# Substitutions in a nanobody against a DUF3127 domain-containing protein

Target, a DUF3127 domain-containing protein: MDNEIKIKGTVAVLCPLRQGRSKSTGALWQSQVFVLDTGGRFPCKVPIKLFGEAVEKFPLRLGQEVTAYIDLDGREYNGVWYSEIKAWKIEYSTGAAQA

Starting nanobody (VHH): EVQLVESGGGLVRAGGSLRLSCAASLRGLRDNNLAVGWFRQDPGKEREFVAAILLYNDDTSYPDSVKGRFTISKDNARNAVYLQMNNLKPEDTAVYYCAVVRLYDDGSPDEHYWGQGTQVTVSS

Modelled complex:
Amino acid sequence: MDNEIKIKGTVAVLCPLRQGRSKSTGALWQSQVFVLDTGGRFPCKVPIKLFGEAVEKFPLRLGQEVTAYIDLDGREYNGVWYSEIKAWKIEYSTGAAQA
Amino acid sequence: EVQLVESGGGLVRAGGSLRLSCAASLRGLRDNNLAVGWFRQDPGKEREFVAAILLYNDDTSYPDSVKGRFTISKDNARNAVYLQMNNLKPEDTAVYYCAVVRLYDDGSPDEHYWGQGTQVTVSS
């Protein structure tokens, strides 16, 4: 059974769309980072990436409350490890509203 | 768990066709940054990109050397990716590998999870 990881917050930042081509395949990729503010007594600013189709499938607006379903991953490059948080599903919340 | 099984290689005359298959178990994958690709390799050389398909939208890419002759496609019902190779030339002779390719947006090298390879030989 997969352990789903989710984080709820308010969209505090929408970073610009990024686009490019894979070096090994030539495939066109796109990505966009958004930052969730988790709120509460000790709020965190969590940068989360949308990759590929997800950029278009999950439109976001500043101030919008959402739940992001995320994968945690990382990669090594030139001896340094980097972490990455990517969302694979976004649920939009207005309190009691259904998606 | 990613499992890749290639088939369809063999000997064919120049001008002929072959269809390679890659059975790819992608259970549980929801990553929008994955492609399946075909690569080929002559002995003593680096692997050369041949074709790729993005899993979520079926976008395809090809180098100029095979564009118009090779077509990659996906069959979700069979969990398979195909490479249709038409108008084959002797220089297409190589071991062909299927791979799952993880893409990055920060200049990091793509990551490849390789199959075992299948031999394609094109005679004059």

The target site was built largely from strands. It combined aromatic side chains (W29, F51, Y77, W88), basic ones (R18, K49, R75, K86), several acids and a small polar loop around S24 and T25. All three nanobody CDRs took part, with CDR3 contributing most.

All structures and outcomes here were computed, and no affinity was measured. Each variant was made from, and compared with, the best design so far, called the template. Numbering is sequential along each chain rather than by an antibody scheme, and residues belong to the binder unless identified as the target's.

## Y56W and G107E

Y56W with G107E was predicted to be affinity-neutral, and neither was kept. In CDR2, the larger tryptophan retained the tyrosine's contacts with target G52 and E53 and also reached Q30 and E56. In CDR3, E107 formed a salt bridge with target K23 and lay against Y77, which glycine had only grazed. These added contacts did not explain the unchanged outcome.

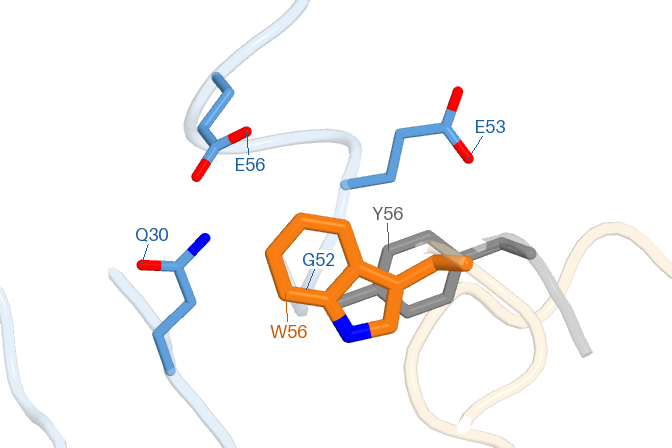
Y56W beside target Q30, G52, E53 and E56, with the old side chain gray, the new one orange and target residues blue. Each close-up shows one of several predicted models, with close polar atoms joined by dashes; some don't hold up in repeat predictions, and the text doesn't count them.

## Y56W, S61N and S108L

With Y56W, S61N and S108L, predicted affinity increased, and this variant became the template. W56 covered target G52 and E53, while the hydrogen bond from CDR2 position 61 moved from the target's T25 backbone to G26. In CDR3, serine had touched only target R75, but leucine also reached Y77 and Y82. Nonpolar packing against these rings plausibly helped, although no substitution was isolated.

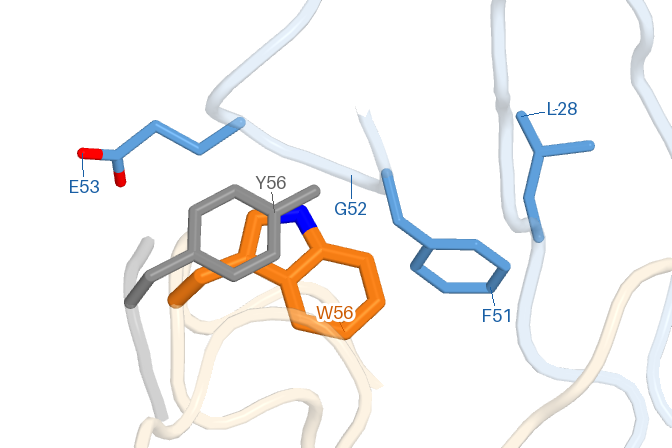
Y56W with target L28, F51, G52 and E53.

## N33M and D105N

For N33M with D105N, the predicted binding outlook was strongly negative. In CDR1, M33 extended its contacts from target F51 to W29 and G52. In CDR3, D105 had sat against target W29 and F51, hydrogen bonded to S31 and formed salt bridges with R18 and K49. Asparagine kept much of this arrangement but neither salt bridge, suggesting that charge mattered here.

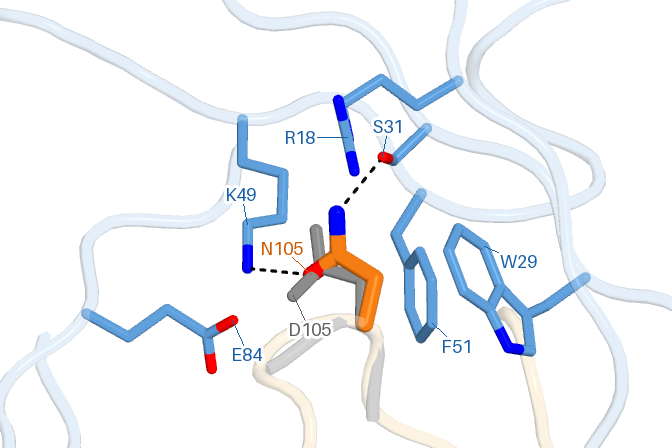
D105N among target R18, W29, S31, K49, F51 and E84.

## L103F, D105A and L108S

Relative to the template, L103F, D105A and L108S seemed in the model to strongly disfavor complex formation. In CDR3, F103 kept contact with target F51 and added S22. A105 still touched target W29 and F51 but lost all the aspartate's polar interactions, while S108 traded both target tyrosines for a hydrogen bond to R75. Either loss could have contributed.

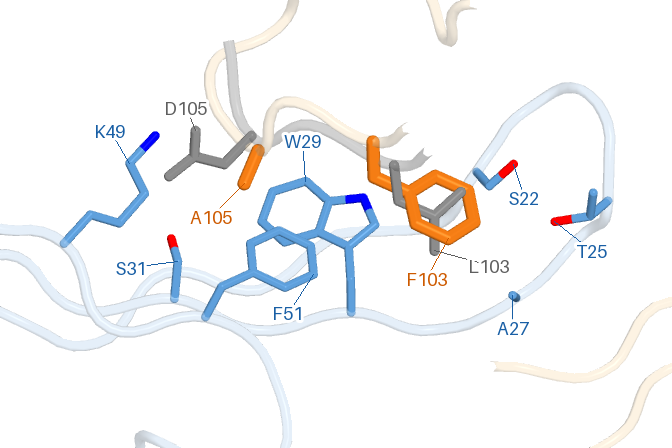
D105A and L103F near target S22, W29, S31, K49 and F51.

## Y104V and P109A

The CDR3 pair Y104V and P109A was computed to be affinity-reducing. Valine, like tyrosine, rested against target R75. Alanine lost the proline's backbone hydrogen bond to target R75 and its contact with Y77. Neighboring L103 and L108 also left target F51 and Y82, respectively, so the rigid proline may have helped position the loop.

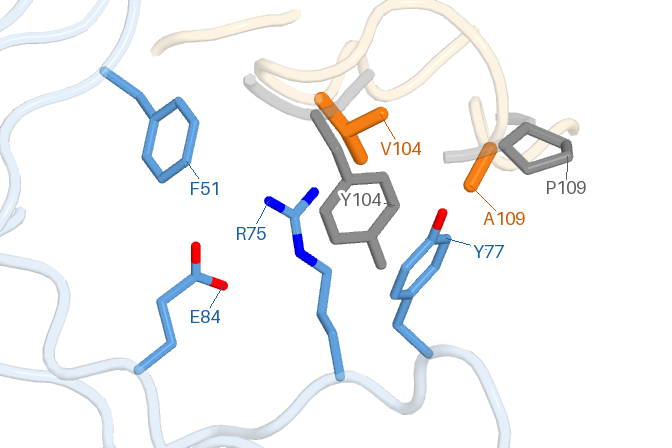
Y104V and P109A with target F51, R75, Y77 and E84.

## W56N and V101H

With W56N and V101H, predicted affinity decreased. The smaller N56 kept target E53 but no longer covered G52. In CDR3, H101 touched target T25 as valine had, while D110 lost a hydrogen bond to adjacent target S24. Reduced coverage or a disturbed fit around that loop might account for the decline.

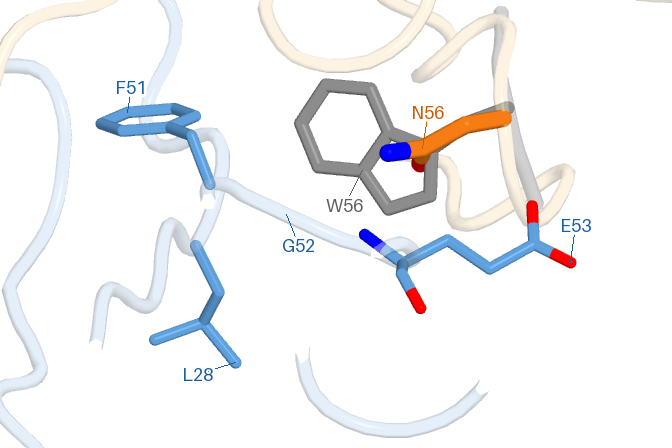
W56N with target L28, F51, G52 and E53.

## D105M, L108N and E111Y

For D105M, L108N and E111Y in CDR3, the modelled binding outlook was strongly negative. The complex could not be placed reliably, so new contacts could not be assigned. The substitutions removed the charge paired with target R18 and K49, the leucine against Y77 and Y82, and a glutamate beside R75.

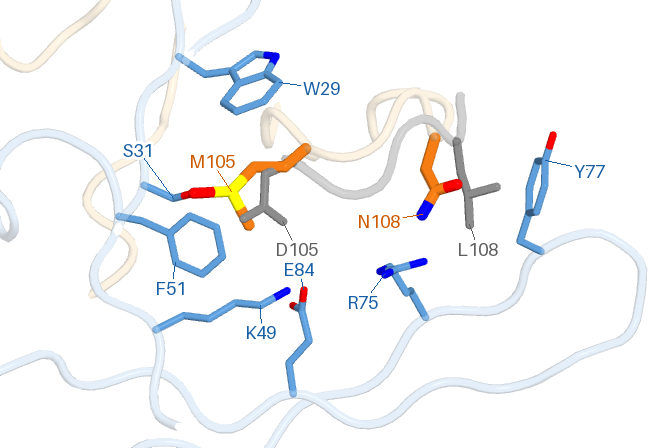
D105M and L108N with target W29, K49, F51, R75 and Y77.

## R30N, Y104F and L108R

R30N, Y104F and L108R together appeared to disfavor the predicted complex. In CDR1, N30 lost the arginine's salt bridge to target D71 and its contact with W88. F104 left target R75 and made a backbone hydrogen bond to W29. R108 paired with target E84 but lost both tyrosines and brought positive charge near R75, probably a poor exchange.

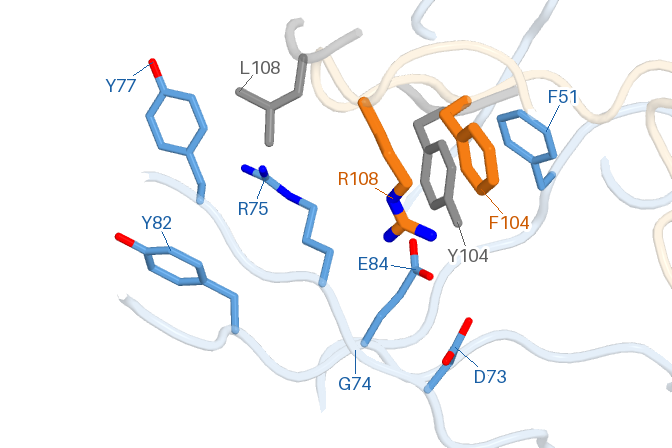
L108R and Y104F near target F51, R75, Y77, Y82 and E84.

## Y104E and D105G

Y104E with D105G was predicted to be affinity-reducing. Glycine gave up the aspartate's network and only brushed the target. E104, still against target R75, gained salt bridges to K49 and K86, though it lay near the like-charged E84. The decline was smaller than in the earlier variants lacking D105, perhaps because the neighboring acid partly compensated.

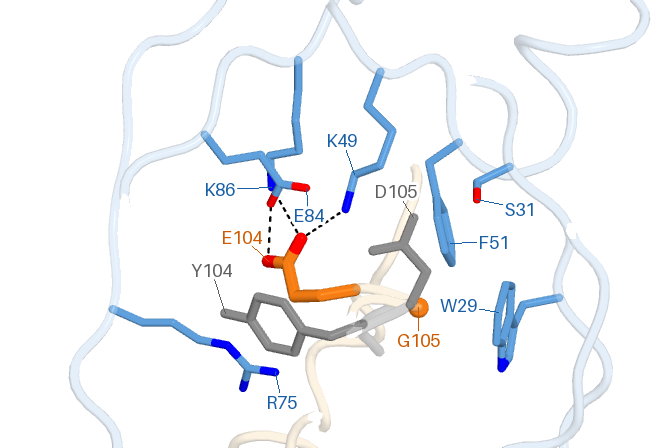
D105G and Y104E near target W29, K49, R75, E84 and K86.

## N32K and Y104S

With N32K and Y104S, predicted affinity was maintained, and the template stayed unchanged. In CDR1, K32 lost the asparagine's hydrogen bond to the target F51 backbone, but N33 took it over. S104 replaced packing against target R75 with hydrogen bonds to R75 and W29. These exchanges may have balanced out, and a ring at 104 was apparently not essential.

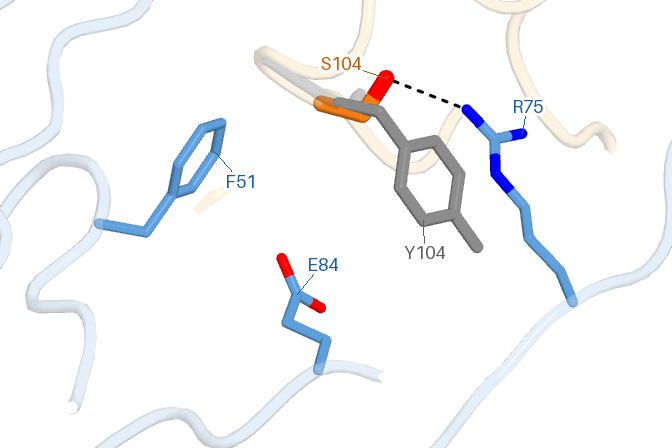
Y104S with target F51, R75 and E84.

## W56I and Y104N

For W56I with Y104N, the computed binding outlook was strongly negative. Both removed aromatic rings, one from target G52 and E53 and the other from R75. No dependable binding geometry emerged, leaving the cause unresolved.

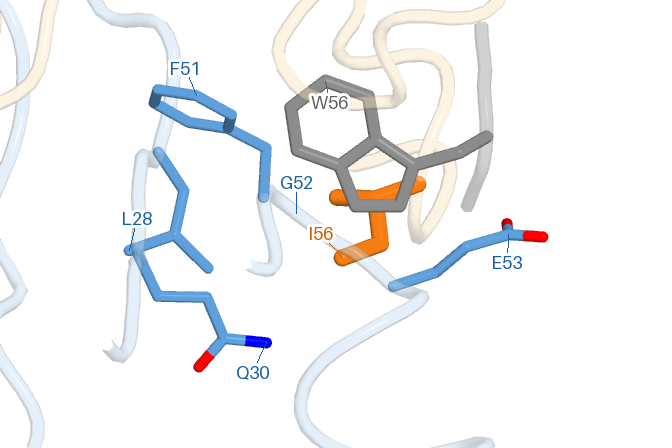
W56I with target L28, Q30, F51, G52 and E53.

## Y104L and D105N

Y104L with D105N was predicted to strongly disfavor complex formation. L104 preserved contact with target R75, whereas N105 retained only target W29 and S31. Both salt bridges were again absent, reinforcing the inference that a neutral amide could not replace this carboxylate.

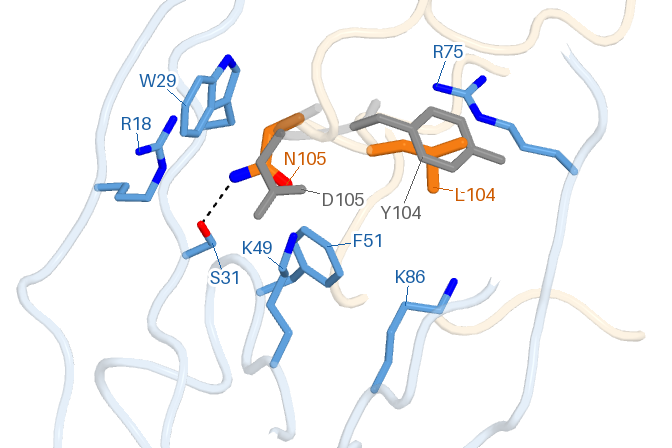
D105N and Y104L near target R18, W29, S31, K49 and R75.

## W56R, Y104F and E111W

The W56R, Y104F and E111W variant was modelled as affinity-reducing. R56 kept target G52 and E53 and added a salt bridge to E56, while F104 and W111 both stayed against target R75. N32 lost its hydrogen bond to target F51, but that had also happened in a neutral variant, so the contacts offered no clear explanation.

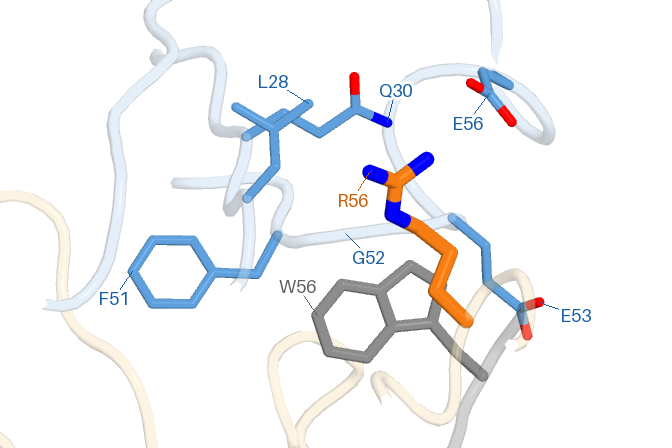
W56R near target F51, G52, E53 and E56.

## N33D and R102K

With N33D and R102K, predicted affinity increased, and both entered the template. D33 kept the asparagine's contact with target F51 and added a salt bridge to K86. In CDR3, K102 preserved the arginine's salt bridge to target D73, although it lay near K86. The new acid plausibly complemented that lysine, but the two substitutions were not tested separately.

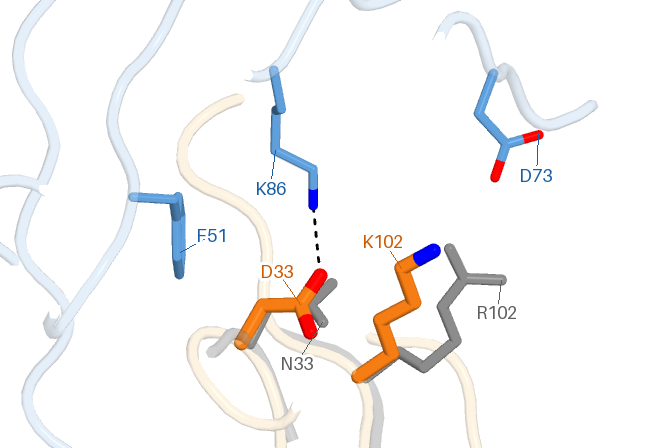
N33D and R102K with target F51, D73 and K86.

## N32T and P109F

For N32T with P109F, the predicted binding outlook was negative. T32 lost the hydrogen bond to the target F51 backbone. F109 kept the proline's interactions with target R75 and Y77, but L108 lost target Y82 and E111 lost R75. As with P109A, replacing proline may have altered how the loop sat.

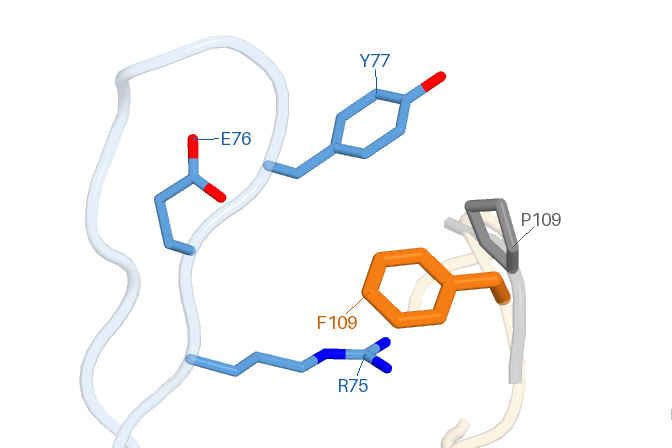
P109F with target R75, E76 and Y77.

## L29F and D106N

L29F with D106N seemed to favor the modelled complex, and this variant became the template. Position 29 in CDR1 had no persistent target contact before or after, and in CDR3, N106 gave up a salt bridge to target R75. Elsewhere, D110 regained hydrogen bonds to the side chain and backbone of target S24. Any benefit was probably indirect, since neither new residue engaged the target consistently.

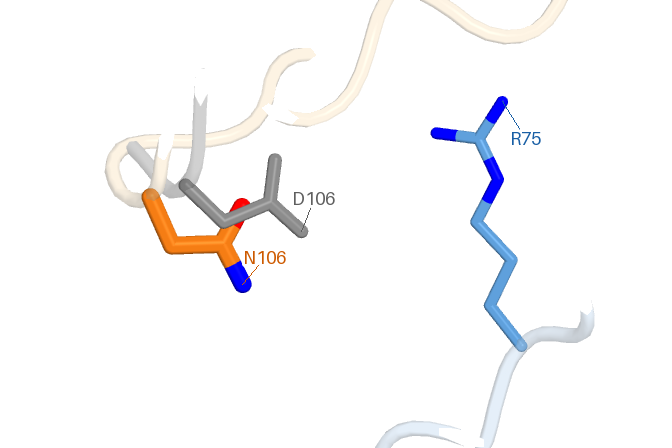
D106N with target R75.

## A35S, D105E and D110L

A35S, D105E and D110L together were predicted to be strongly affinity-reducing. CDR1 position 35 remained marginal to the interface. E105 formed salt bridges with target R18 and K49 but lost the F51 contact and the backbone hydrogen bond to R18. In CDR3, L110 touched target S24 but could not reproduce the aspartate's hydrogen bonds to S22 and S24. The longer acid, the lost polar contacts or both may have been responsible.

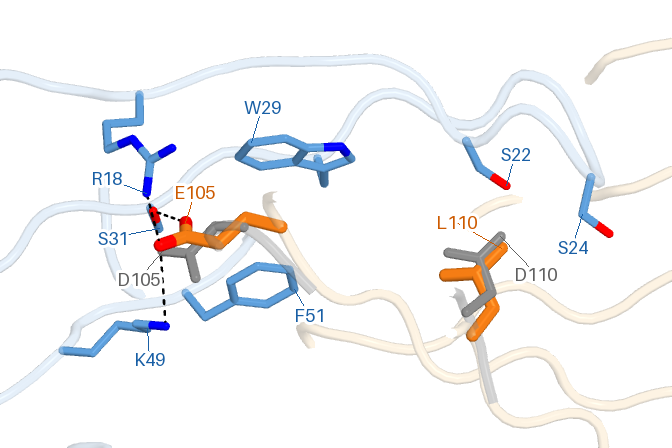
D105E and D110L near target R18, S22, S24, K49 and F51.

## E111Y and H112F

With E111Y and H112F in CDR3, predicted affinity was maintained, and neither was adopted. Y111 stayed against target R75 without the glutamate's salt bridge, and F112 replaced a hydrogen bond to target S24 with nonpolar contact. Both polar interactions appeared replaceable.

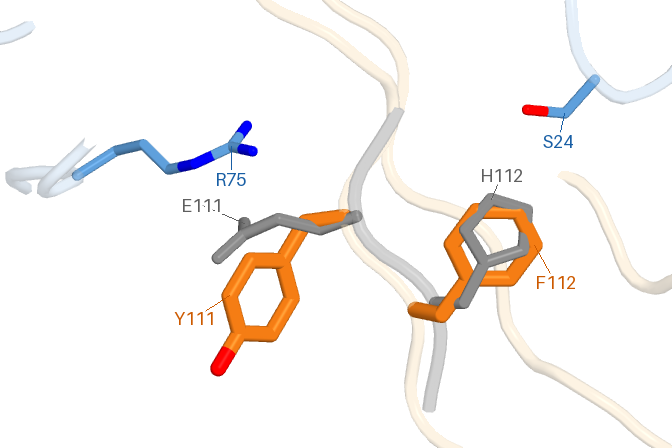
E111Y and H112F with target S24 and R75.

## D58G and H112F

For D58G with H112F, the computed binding outlook was neutral, and the template was retained. Neither aspartate nor glycine at CDR2 position 58 engaged the target consistently. F112 again rested on target S24, supporting the view that this position tolerated either ring.

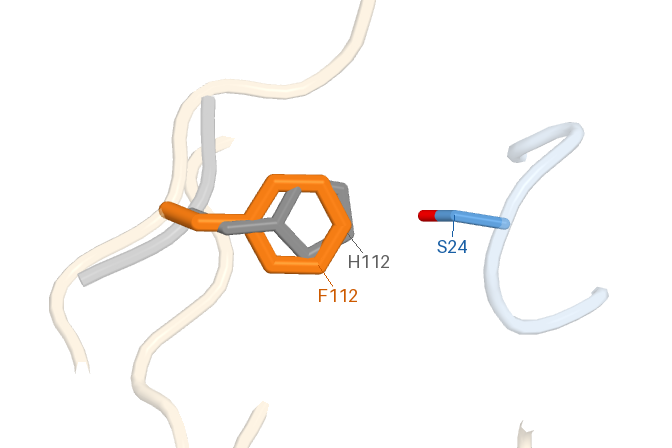
H112F beside target S24.

## Final design and target preferences

The best design carried L29F, N33D, Y56W, S61N, R102K, D106N and S108L. Its predicted binding was far better than that of the starting nanobody, and its interface was modelled with confidence.

Final sequence: EVQLVESGGGLVRAGGSLRLSCAASLRGFRDNDLAVGWFRQDPGKEREFVAAILLWNDDTNYPDSVKGRFTISKDNARNAVYLQMNNLKPEDTAVYYCAVVKLYDNGLPDEHYWGQGTQVTVSS

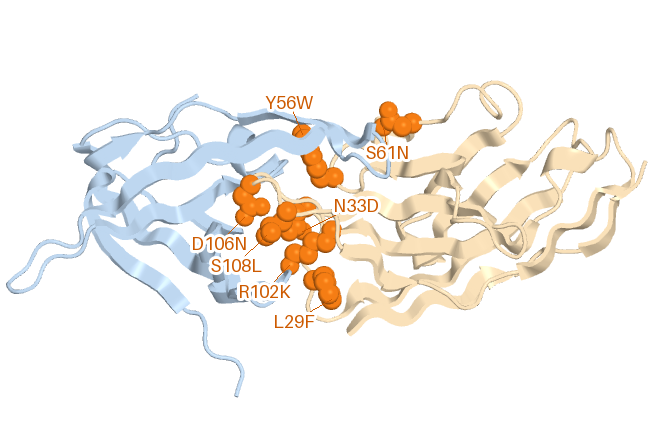
The final complex, with the target pale blue, the binder pale orange and side chains that differ from the start as orange spheres.

The predictions most consistently favored aspartate at 105, facing target R18, S31 and K49 beside W29 and F51. Every variant replacing it fared worse, even with glutamate, although each carried other substitutions. They also favored leucine at 108 and proline at 109 against the target's R75, Y77 and Y82 patch, tryptophan at 56 over target G52 and E53, and hydrogen bonding from N61 and D110 to the target's S22–G26 stretch.

The favored charge pattern placed an acid at 33 opposite target K86 and basic residues at 30 and 102 opposite target D71 and D73. Positions 58, 111 and 112 appeared more tolerant, and the acid at 106 was dispensable. The predictions argued against removing the charge at 105, making 108 polar or basic, replacing P109, or giving 56 a nonaromatic side chain. An added salt bridge did not by itself ensure better predicted binding.